Side-chain replacements in a nanobody against a MerR regulator

The target is a DNA-binding transcriptional MerR regulator from Actinomycetes.

Target sequence: MRIGELARRTGVSRRSLRYYEQHGLLHARRGGNDWRDYDEPAVERVRAIAELLASGLTLDGVKELVPCLDDHDRERCADPDLPKRTYRARLADVETRLAALQDTRDRLKGKLSAIR

Starting nanobody, numbered sequentially rather than by an antibody scheme: QLQLVESGGGLVQAGGSMRLSCAASRYIFLQTVGWHRQAPGKQRELVAKILIARTYYADSVKGRFTISRDNTKNTVYLQMNSLKVEDTAVYYCAARGVSRREPYWGQGTQVTVSS

Here is the predicted structure of the unmutated complex.
Amino acid sequence: MRIGELARRTGVSRRSLRYYEQHGLLHARRGGNDWRDYDEPAVERVRAIAELLASGLTLDGVKELVPCLDDHDRERCADPDLPKRTYRARLADVETRLAALQDTRDRLKGKLSAIR
Amino acid sequence: QLQLVESGGGLVQAGGSMRLSCAASRYIFLQTVGWHRQAPGKQRELVAKILIARTYYADSVKGRFTISRDNTKNTVYLQMNSLKVEDTAVYYCAARGVSRREPYWGQGTQVTVSS
């Protein structure tokens, strides 16, 4: 199928689909005129990627889980700690960024108070 | 190998409720888990499915059936309310990855709705 049909079937924009491909999460075959051709498994892969991103993960976090979408028989994919570690790492990063933003906010408030 | 065991089927009066369970032998968080049913003389049909938090329901069961999961028990549930005689079928649990691999199927559980 072409990228337009994949976008329609998944509800994911063409821009996002190209972004997934650039990051190695989605693979297309190239036609004779260099257009993208996607297979039926791509539909479910895109849906899974979109759901994982919507849950708050970054693309790097999604890359960590994507191999388990294809082969759940792998030992590490049977481990509930794998997705837990991925989400914990994301949460820790988000909390660090929040603290940095709060510190910046407090510095700005101080500078503003000093201007009379 | 991934094994799925359905339970909770049986006989119920029309208008009643029933909950089916699908217990998996391995952790299935990243798998699509679905309930299918096959009534006598009919093709097997998808009833509901869940991937992570996204759900889907067949039009014939929307508003009456709810799919959910308990990751601590590695179990997926189908809550069936306002049951009708046409809901009578063998209900199958299926789990699949996003690859073209065939789903893992359970053995099925009979649901019989009497008037």

All structures and effects on binding here are computed estimates, and none has been measured.

1. The first design combines L51K and R101K, and its predicted binding is weaker than that of the running best, the starting nanobody. Binder Leu51 in CDR2 rests against target Ala48, while Arg101 in CDR3 only grazes target Asp70 and Asp73. The variant cannot be placed reliably. A charge beside nonpolar Ala48 may be unwelcome, but the two replacements cannot be judged separately.

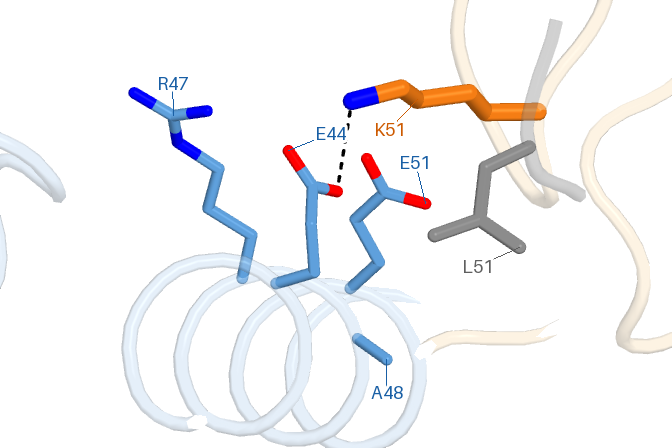
L51K near target Glu44, Arg47, Ala48 and Glu51, with the old side chain gray, the new one orange and target residues blue. Dashes in these pictures mark polar contacts in a single prediction; the text counts only contacts that most of the models share.

2. The predicted outcome for Y27L with T32N, compared with the running best, is a large loss of binding. In the binder's CDR1, Tyr27 lies against target Ala78, Pro80 and Pro83, whereas Thr32 has no consistent partner. The variant's position is too uncertain for contacts to explain the loss.

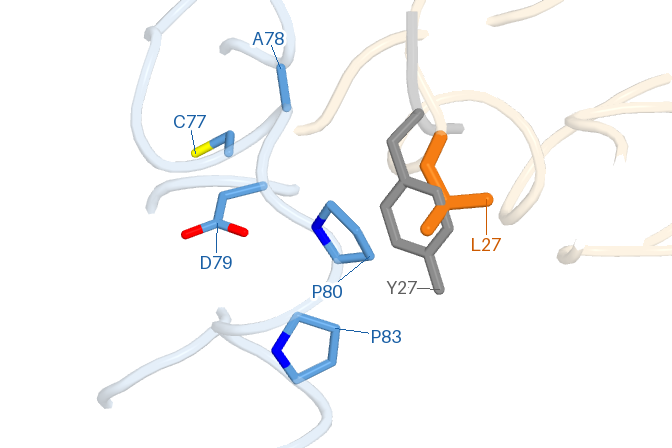
Y27L, overlaid on the earlier design's pose, near target Ala78, Pro80 and Pro83.

3. Against the running best, Q31N with V98M is expected to lose on binding. Binder Gln31 hydrogen-bonds to target His72 and the Cys68 backbone, and binder Val98 fits against target Glu44, Arg45 and Leu69. Asparagine may fall short, or methionine may crowd the site, but there is no dependable model of the new contacts.

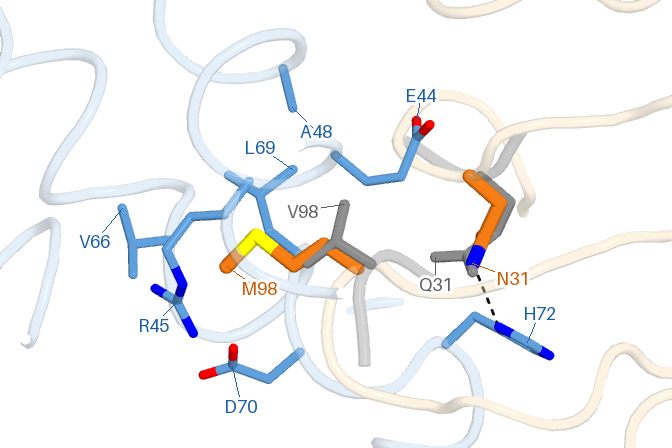
Q31N and V98M with target Glu44, Arg45, Leu69 and His72.

4. A53S with R54Q is predicted to strengthen binding. Both original CDR2 residues merely brush target Glu51. Binder Ser53 now hydrogen-bonds to that glutamate, and Gln54 leans on target Arg47 and bonds to its backbone. Binder Arg96 also gains a salt bridge to target Glu44. Better polar pairing plausibly explains the gain, and both replacements are carried forward.

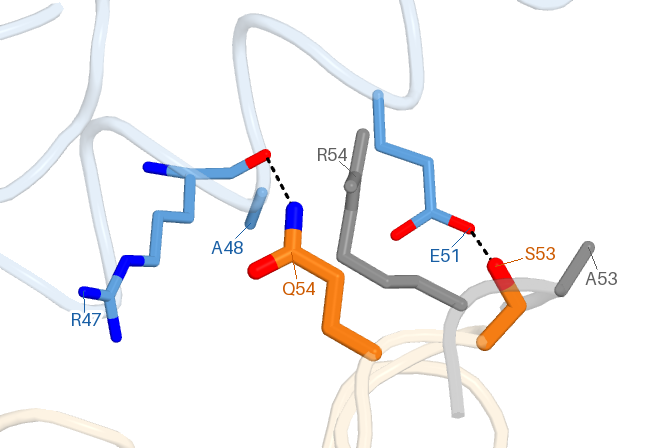
A53S and R54Q beside target Arg47, Ala48 and Glu51.

5. In the modelled complex, Q31Y with S53A reduces affinity. Binder Tyr31 still touches target His72 but lacks glutamine's hydrogen bonds to it and to the Cys68 backbone. Binder Ala53 gives up the bonds to target Glu51. Both sites lose polar contacts, so either could be responsible.

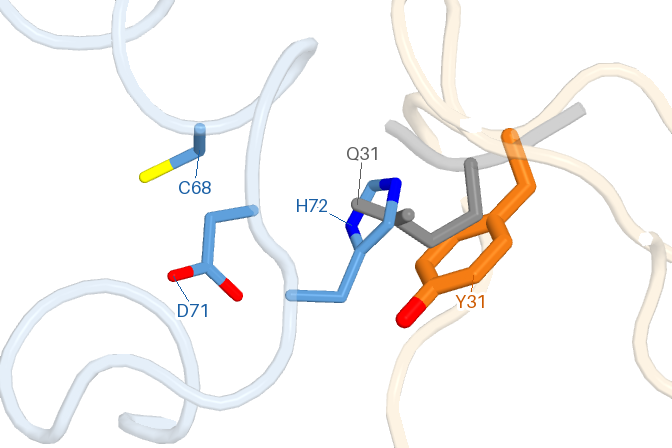
Q31Y near target Cys68, Asp71 and His72.

6. Built into the running best, Y27N roughly preserves predicted binding. The binder's tyrosine ring covers target Ala78, Pro80 and Pro83, while asparagine keeps Pro80 and hydrogen-bonds to the target's Asp79 backbone. That bond may offset the lost surface. With no clear gain, Tyr27 stays.

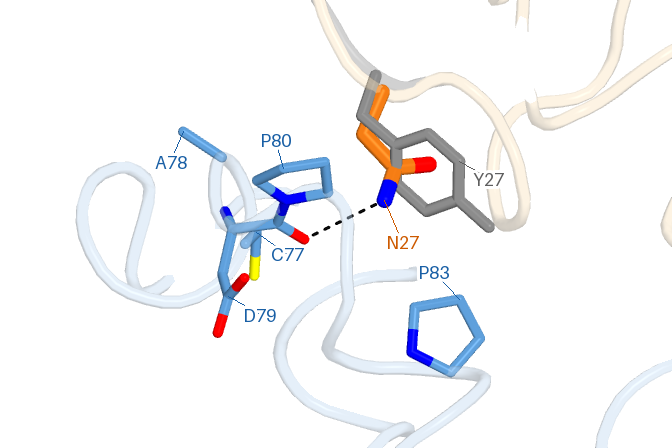
Y27N beside target Ala78, Asp79, Pro80 and Pro83.

7. Next comes L30I with I52Y, whose computed binding is far weaker than that of the running best. Binder Leu30 nestles among target Leu65, Cys68 and Leu69, and binder Ile52 meets target Ala48, Glu51 and Leu52. No trustworthy placement emerges for the variant. These largely nonpolar sites may resist altered branching, a bulky ring or both.

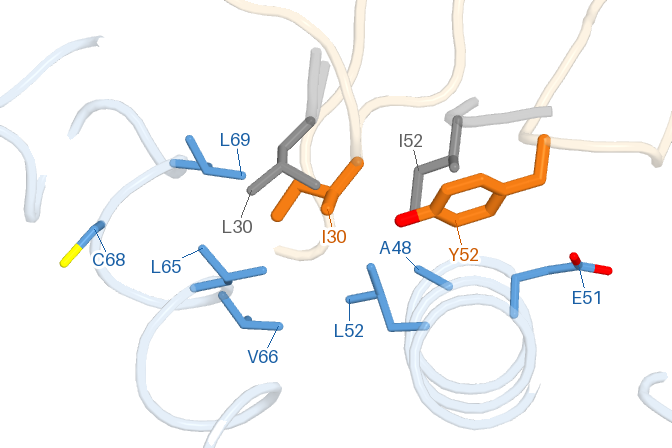
L30I and I52Y with target Ala48, Leu52, Leu65, Cys68 and Leu69.

8. For T32I with G97S, the predicted result is a gain in binding over the running best. Binder Ser97 in CDR3 settles against target Asp70, which glycine hardly reaches. Binder Ile32 loses threonine's hydrogen bond to target Glu44 and only skims it, and polar contacts to target Arg45 and Asp73 also disappear. The contacts do not readily explain the improvement, but both replacements are kept.

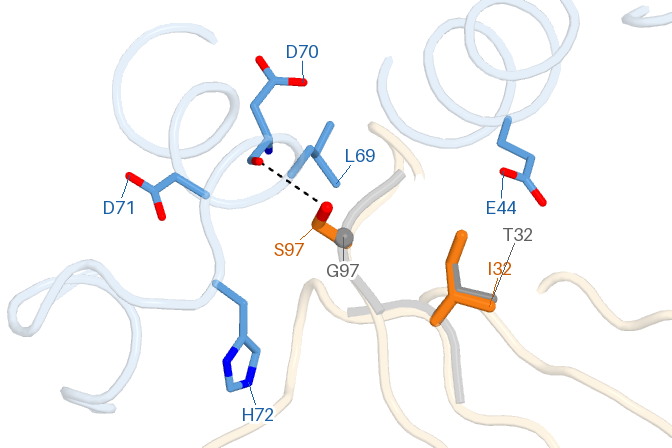
T32I and G97S near target Glu44, Leu69 and Asp70.

9. Set against the running best, F29L with L30I is expected to lose heavily on binding. Binder Leu29 scarcely reaches target Pro83, where phenylalanine made firm contact, and binder Tyr27 comes away from target Ala78 and Pro80. Binder Ile30 still meets target Leu65, Cys68 and Leu69. Together the replacements may unsettle CDR1, even though both remain hydrophobic.

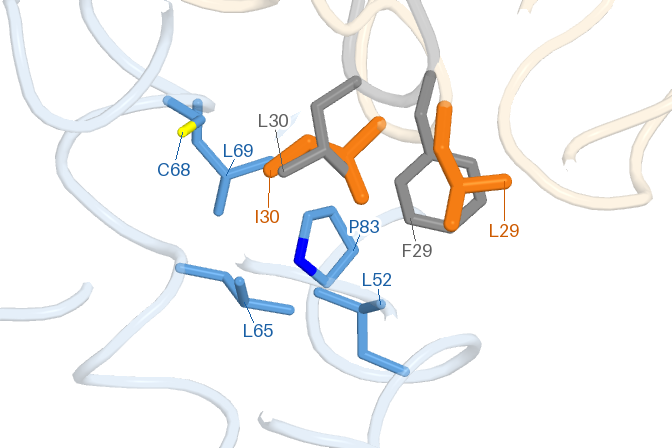
F29L and L30I among target Leu52, Leu65, Cys68, Leu69 and Pro83.

10. I32R with S99K is predicted to weaken binding greatly. Where the old residues made only glancing contact, binder Arg32 forms a salt bridge with target Glu44 and Lys99 lies against target Asp70. However, the nanobody shifts, losing its Lys49 salt bridge to Glu44 and its Gln31 bond to the target's Cys68 backbone. Adding opposite charges seems here to come at the expense of existing contacts.

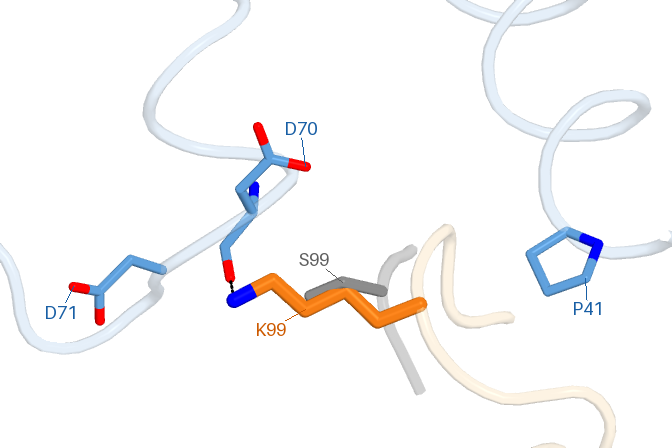
S99K near target Pro41, Asp70 and Asp71.

11. In the modelled complex, Y27A is about neutral for affinity. Binder Ala27 loses target Pro83 but still touches Ala78 and Pro80, and adds a backbone-to-backbone hydrogen bond with Ala78. The ring appears dispensable in this setting, though the running best retains it.

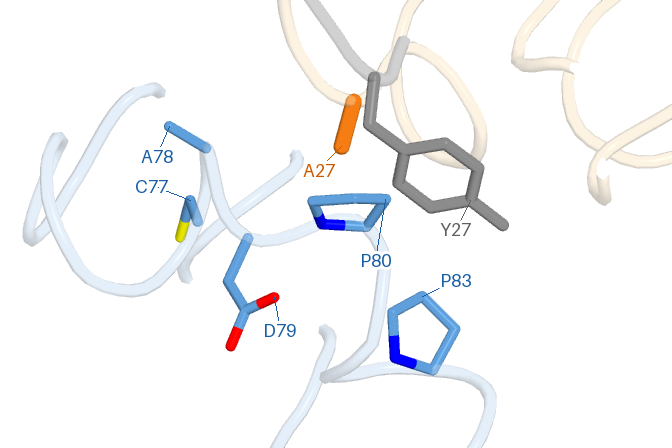
Y27A beside target Ala78, Pro80 and Pro83.

12. Introduced into the running best, I52L tightens predicted binding. The binder's new leucine meets the same target residues as isoleucine: Ala48, Glu51 and Leu52. The differences lie elsewhere, as binder Phe29 gains target Leu65 and Cys68, and binder Leu51 reaches target Leu69. Moving the side-chain branch away from the backbone may let CDR1 and CDR2 seat more closely. The replacement is carried forward.

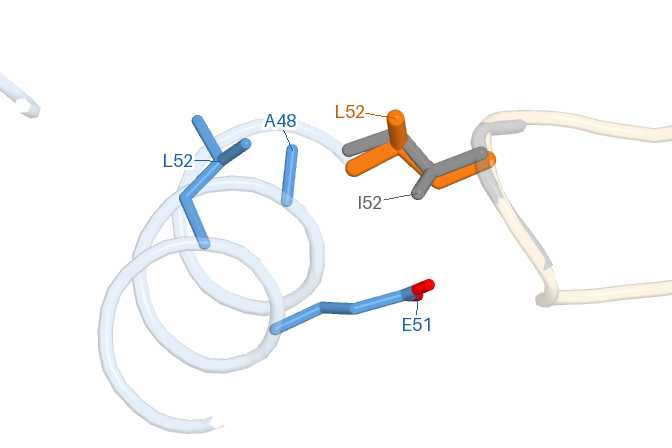
I52L against target Ala48, Glu51 and Leu52.

13. The design with F29R and S99D has far weaker predicted binding than the running best. Binder Phe29 spans target Leu65, Cys68 and Pro83, whereas Arg29 finds no lasting partner. Binder Asp99 loses serine's hydrogen bond to target Asp70. A charge facing a nonpolar patch and an acid next to another acid are both plausible causes.

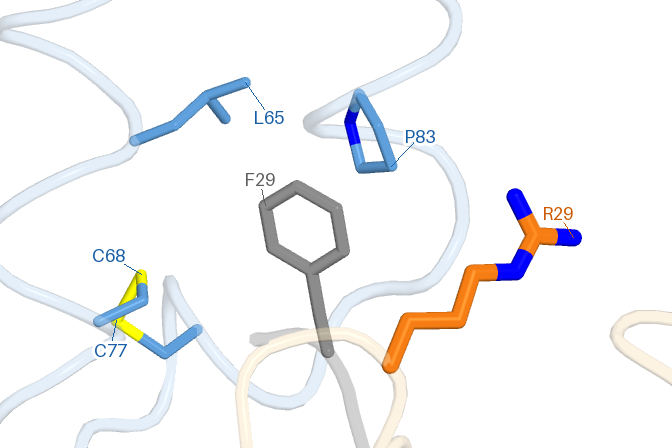
F29R near target Leu65, Cys68, Cys77 and Pro83.

14. The computed outcome for L30W with S53R is a loss of binding relative to the running best. Binder Trp30 reaches target Pro83 and bonds to the Cys77 backbone, but abandons target Leu52 and Leu69. Binder Arg53 keeps the backbone hydrogen bond with target Glu51, yet loses serine's additional bond and forms no salt bridge. The larger side chains seem to trade fit for reach.

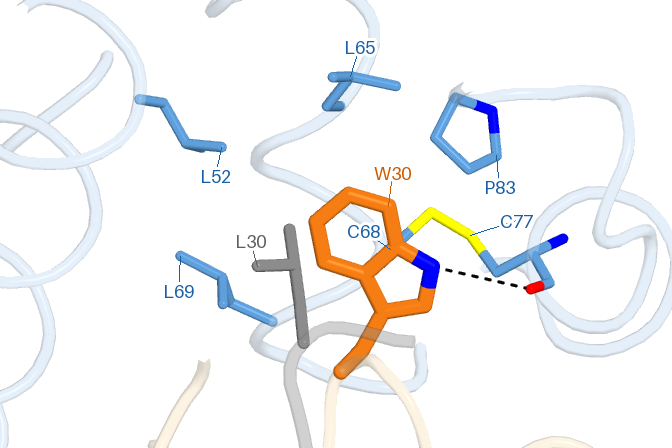
L30W among target Leu52, Leu65, Leu69, Cys77 and Pro83.

15. Against the running best, Y27N with S53E is expected to bind less well. Binder Asn27 only skirts the target stretch from Cys77 to Pro83, and binder Phe29 and Leu30 lose contacts. Binder Glu53 puts a negative charge close to target Glu51. Repulsion is a reasonable suspect, since Y27N alone was neutral, although that was in an earlier background.

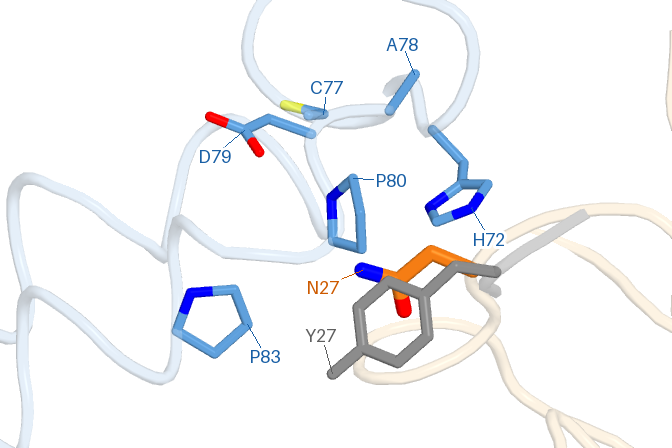
Y27N near target Cys77, Ala78, Asp79, Pro80 and Pro83.

16. Y27M is predicted to weaken binding. Binder Met27 keeps target Pro83 but leaves Ala78, Asp79 and Pro80 for Cys68 and Cys77. Meanwhile, binder Phe29 loses target Leu65 and Cys68, and binder Leu30 loses target Leu52. The flexible methionine may intrude on space its neighbours use better.

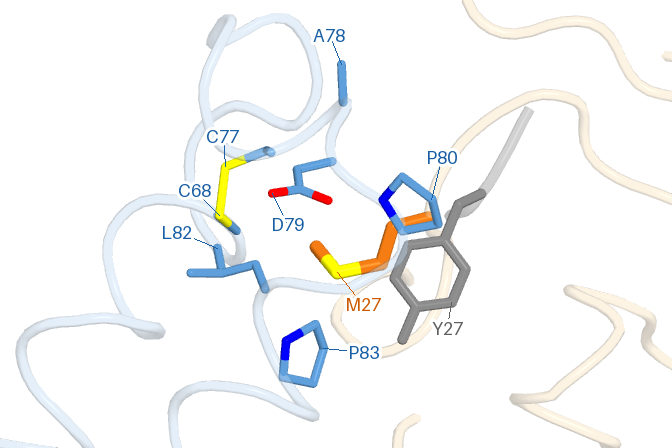
Y27M with target Cys68, Cys77, Pro80 and Pro83.

17. In the modelled complex, L30V with I32V lowers affinity. Binder Val30 holds on to target Cys68 and Leu69 but no longer reaches Leu52 or Leu65, and binder Val32 makes only faint contact with target Glu44. Binder Phe29 also slips off target Leu65 and Cys68. Each replacement removes a carbon, probably leaving the interface less well filled.

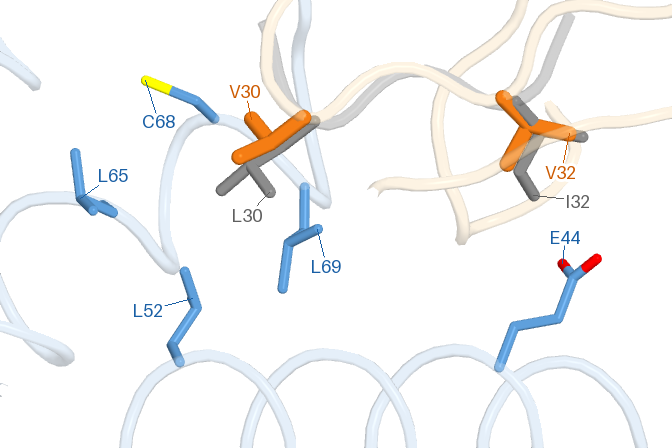
L30V and I32V near target Glu44, Leu52, Leu65, Cys68 and Leu69.

The overall best is design 12, which carries T32I, I52L, A53S, R54Q and G97S. Its predicted binding is far better than that of the starting nanobody, and its interface is modelled with confidence.

Final sequence: QLQLVESGGGLVQAGGSMRLSCAASRYIFLQIVGWHRQAPGKQRELVAKILLSQTYYADSVKGRFTISRDNTKNTVYLQMNSLKVEDTAVYYCAARSVSRREPYWGQGTQVTVSS

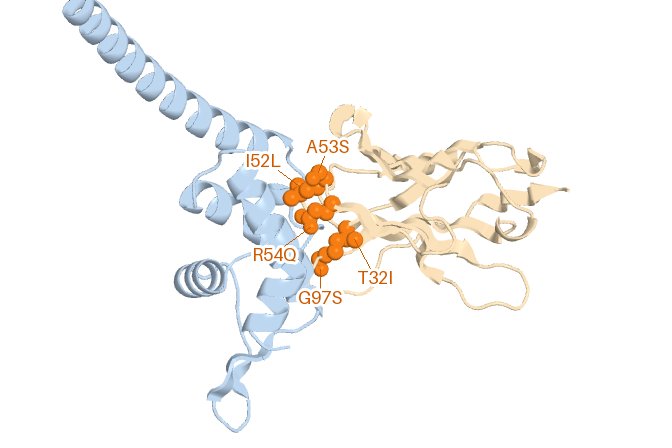
The whole final complex, with the target pale blue, the binder pale orange and side chains that differ from the start as orange spheres.

The predictions favor closely fitted hydrophobic side chains over the target's Ala48, Leu52, Leu65, Cys68, Leu69 and Pro83. On the binder, that means Phe29 and leucines at 30, 51 and 52, with Val98 lying against target Leu69 and pairing with its backbone. Shape matters, as leucine in place of isoleucine at binder position 52 is the only gain traced to a single replacement.

Around this core, the predictions favor neutral hydrogen-bonding residues on the binder: Gln31 for the target's Cys68 backbone, Ser53 and Gln54 for target Glu51, and Ser99 for target Asp70. Binder Ile32 and Ser97, which help as a pair, rest against target Glu44 and Asp70 respectively, while binder Lys49 and Arg96 supply salt bridges to Glu44. Binder position 27 is more forgiving, accepting alanine or asparagine in earlier backgrounds, though methionine fares worse in the final one.

The changes to avoid, mostly judged from paired replacements, are new charges on the binder's hydrophobic face, a different size or branching at binder position 30, and acids beside target Glu51 or Asp70. Designs that add positive charges near the target's acids also have weaker predicted binding, even when a new salt bridge forms.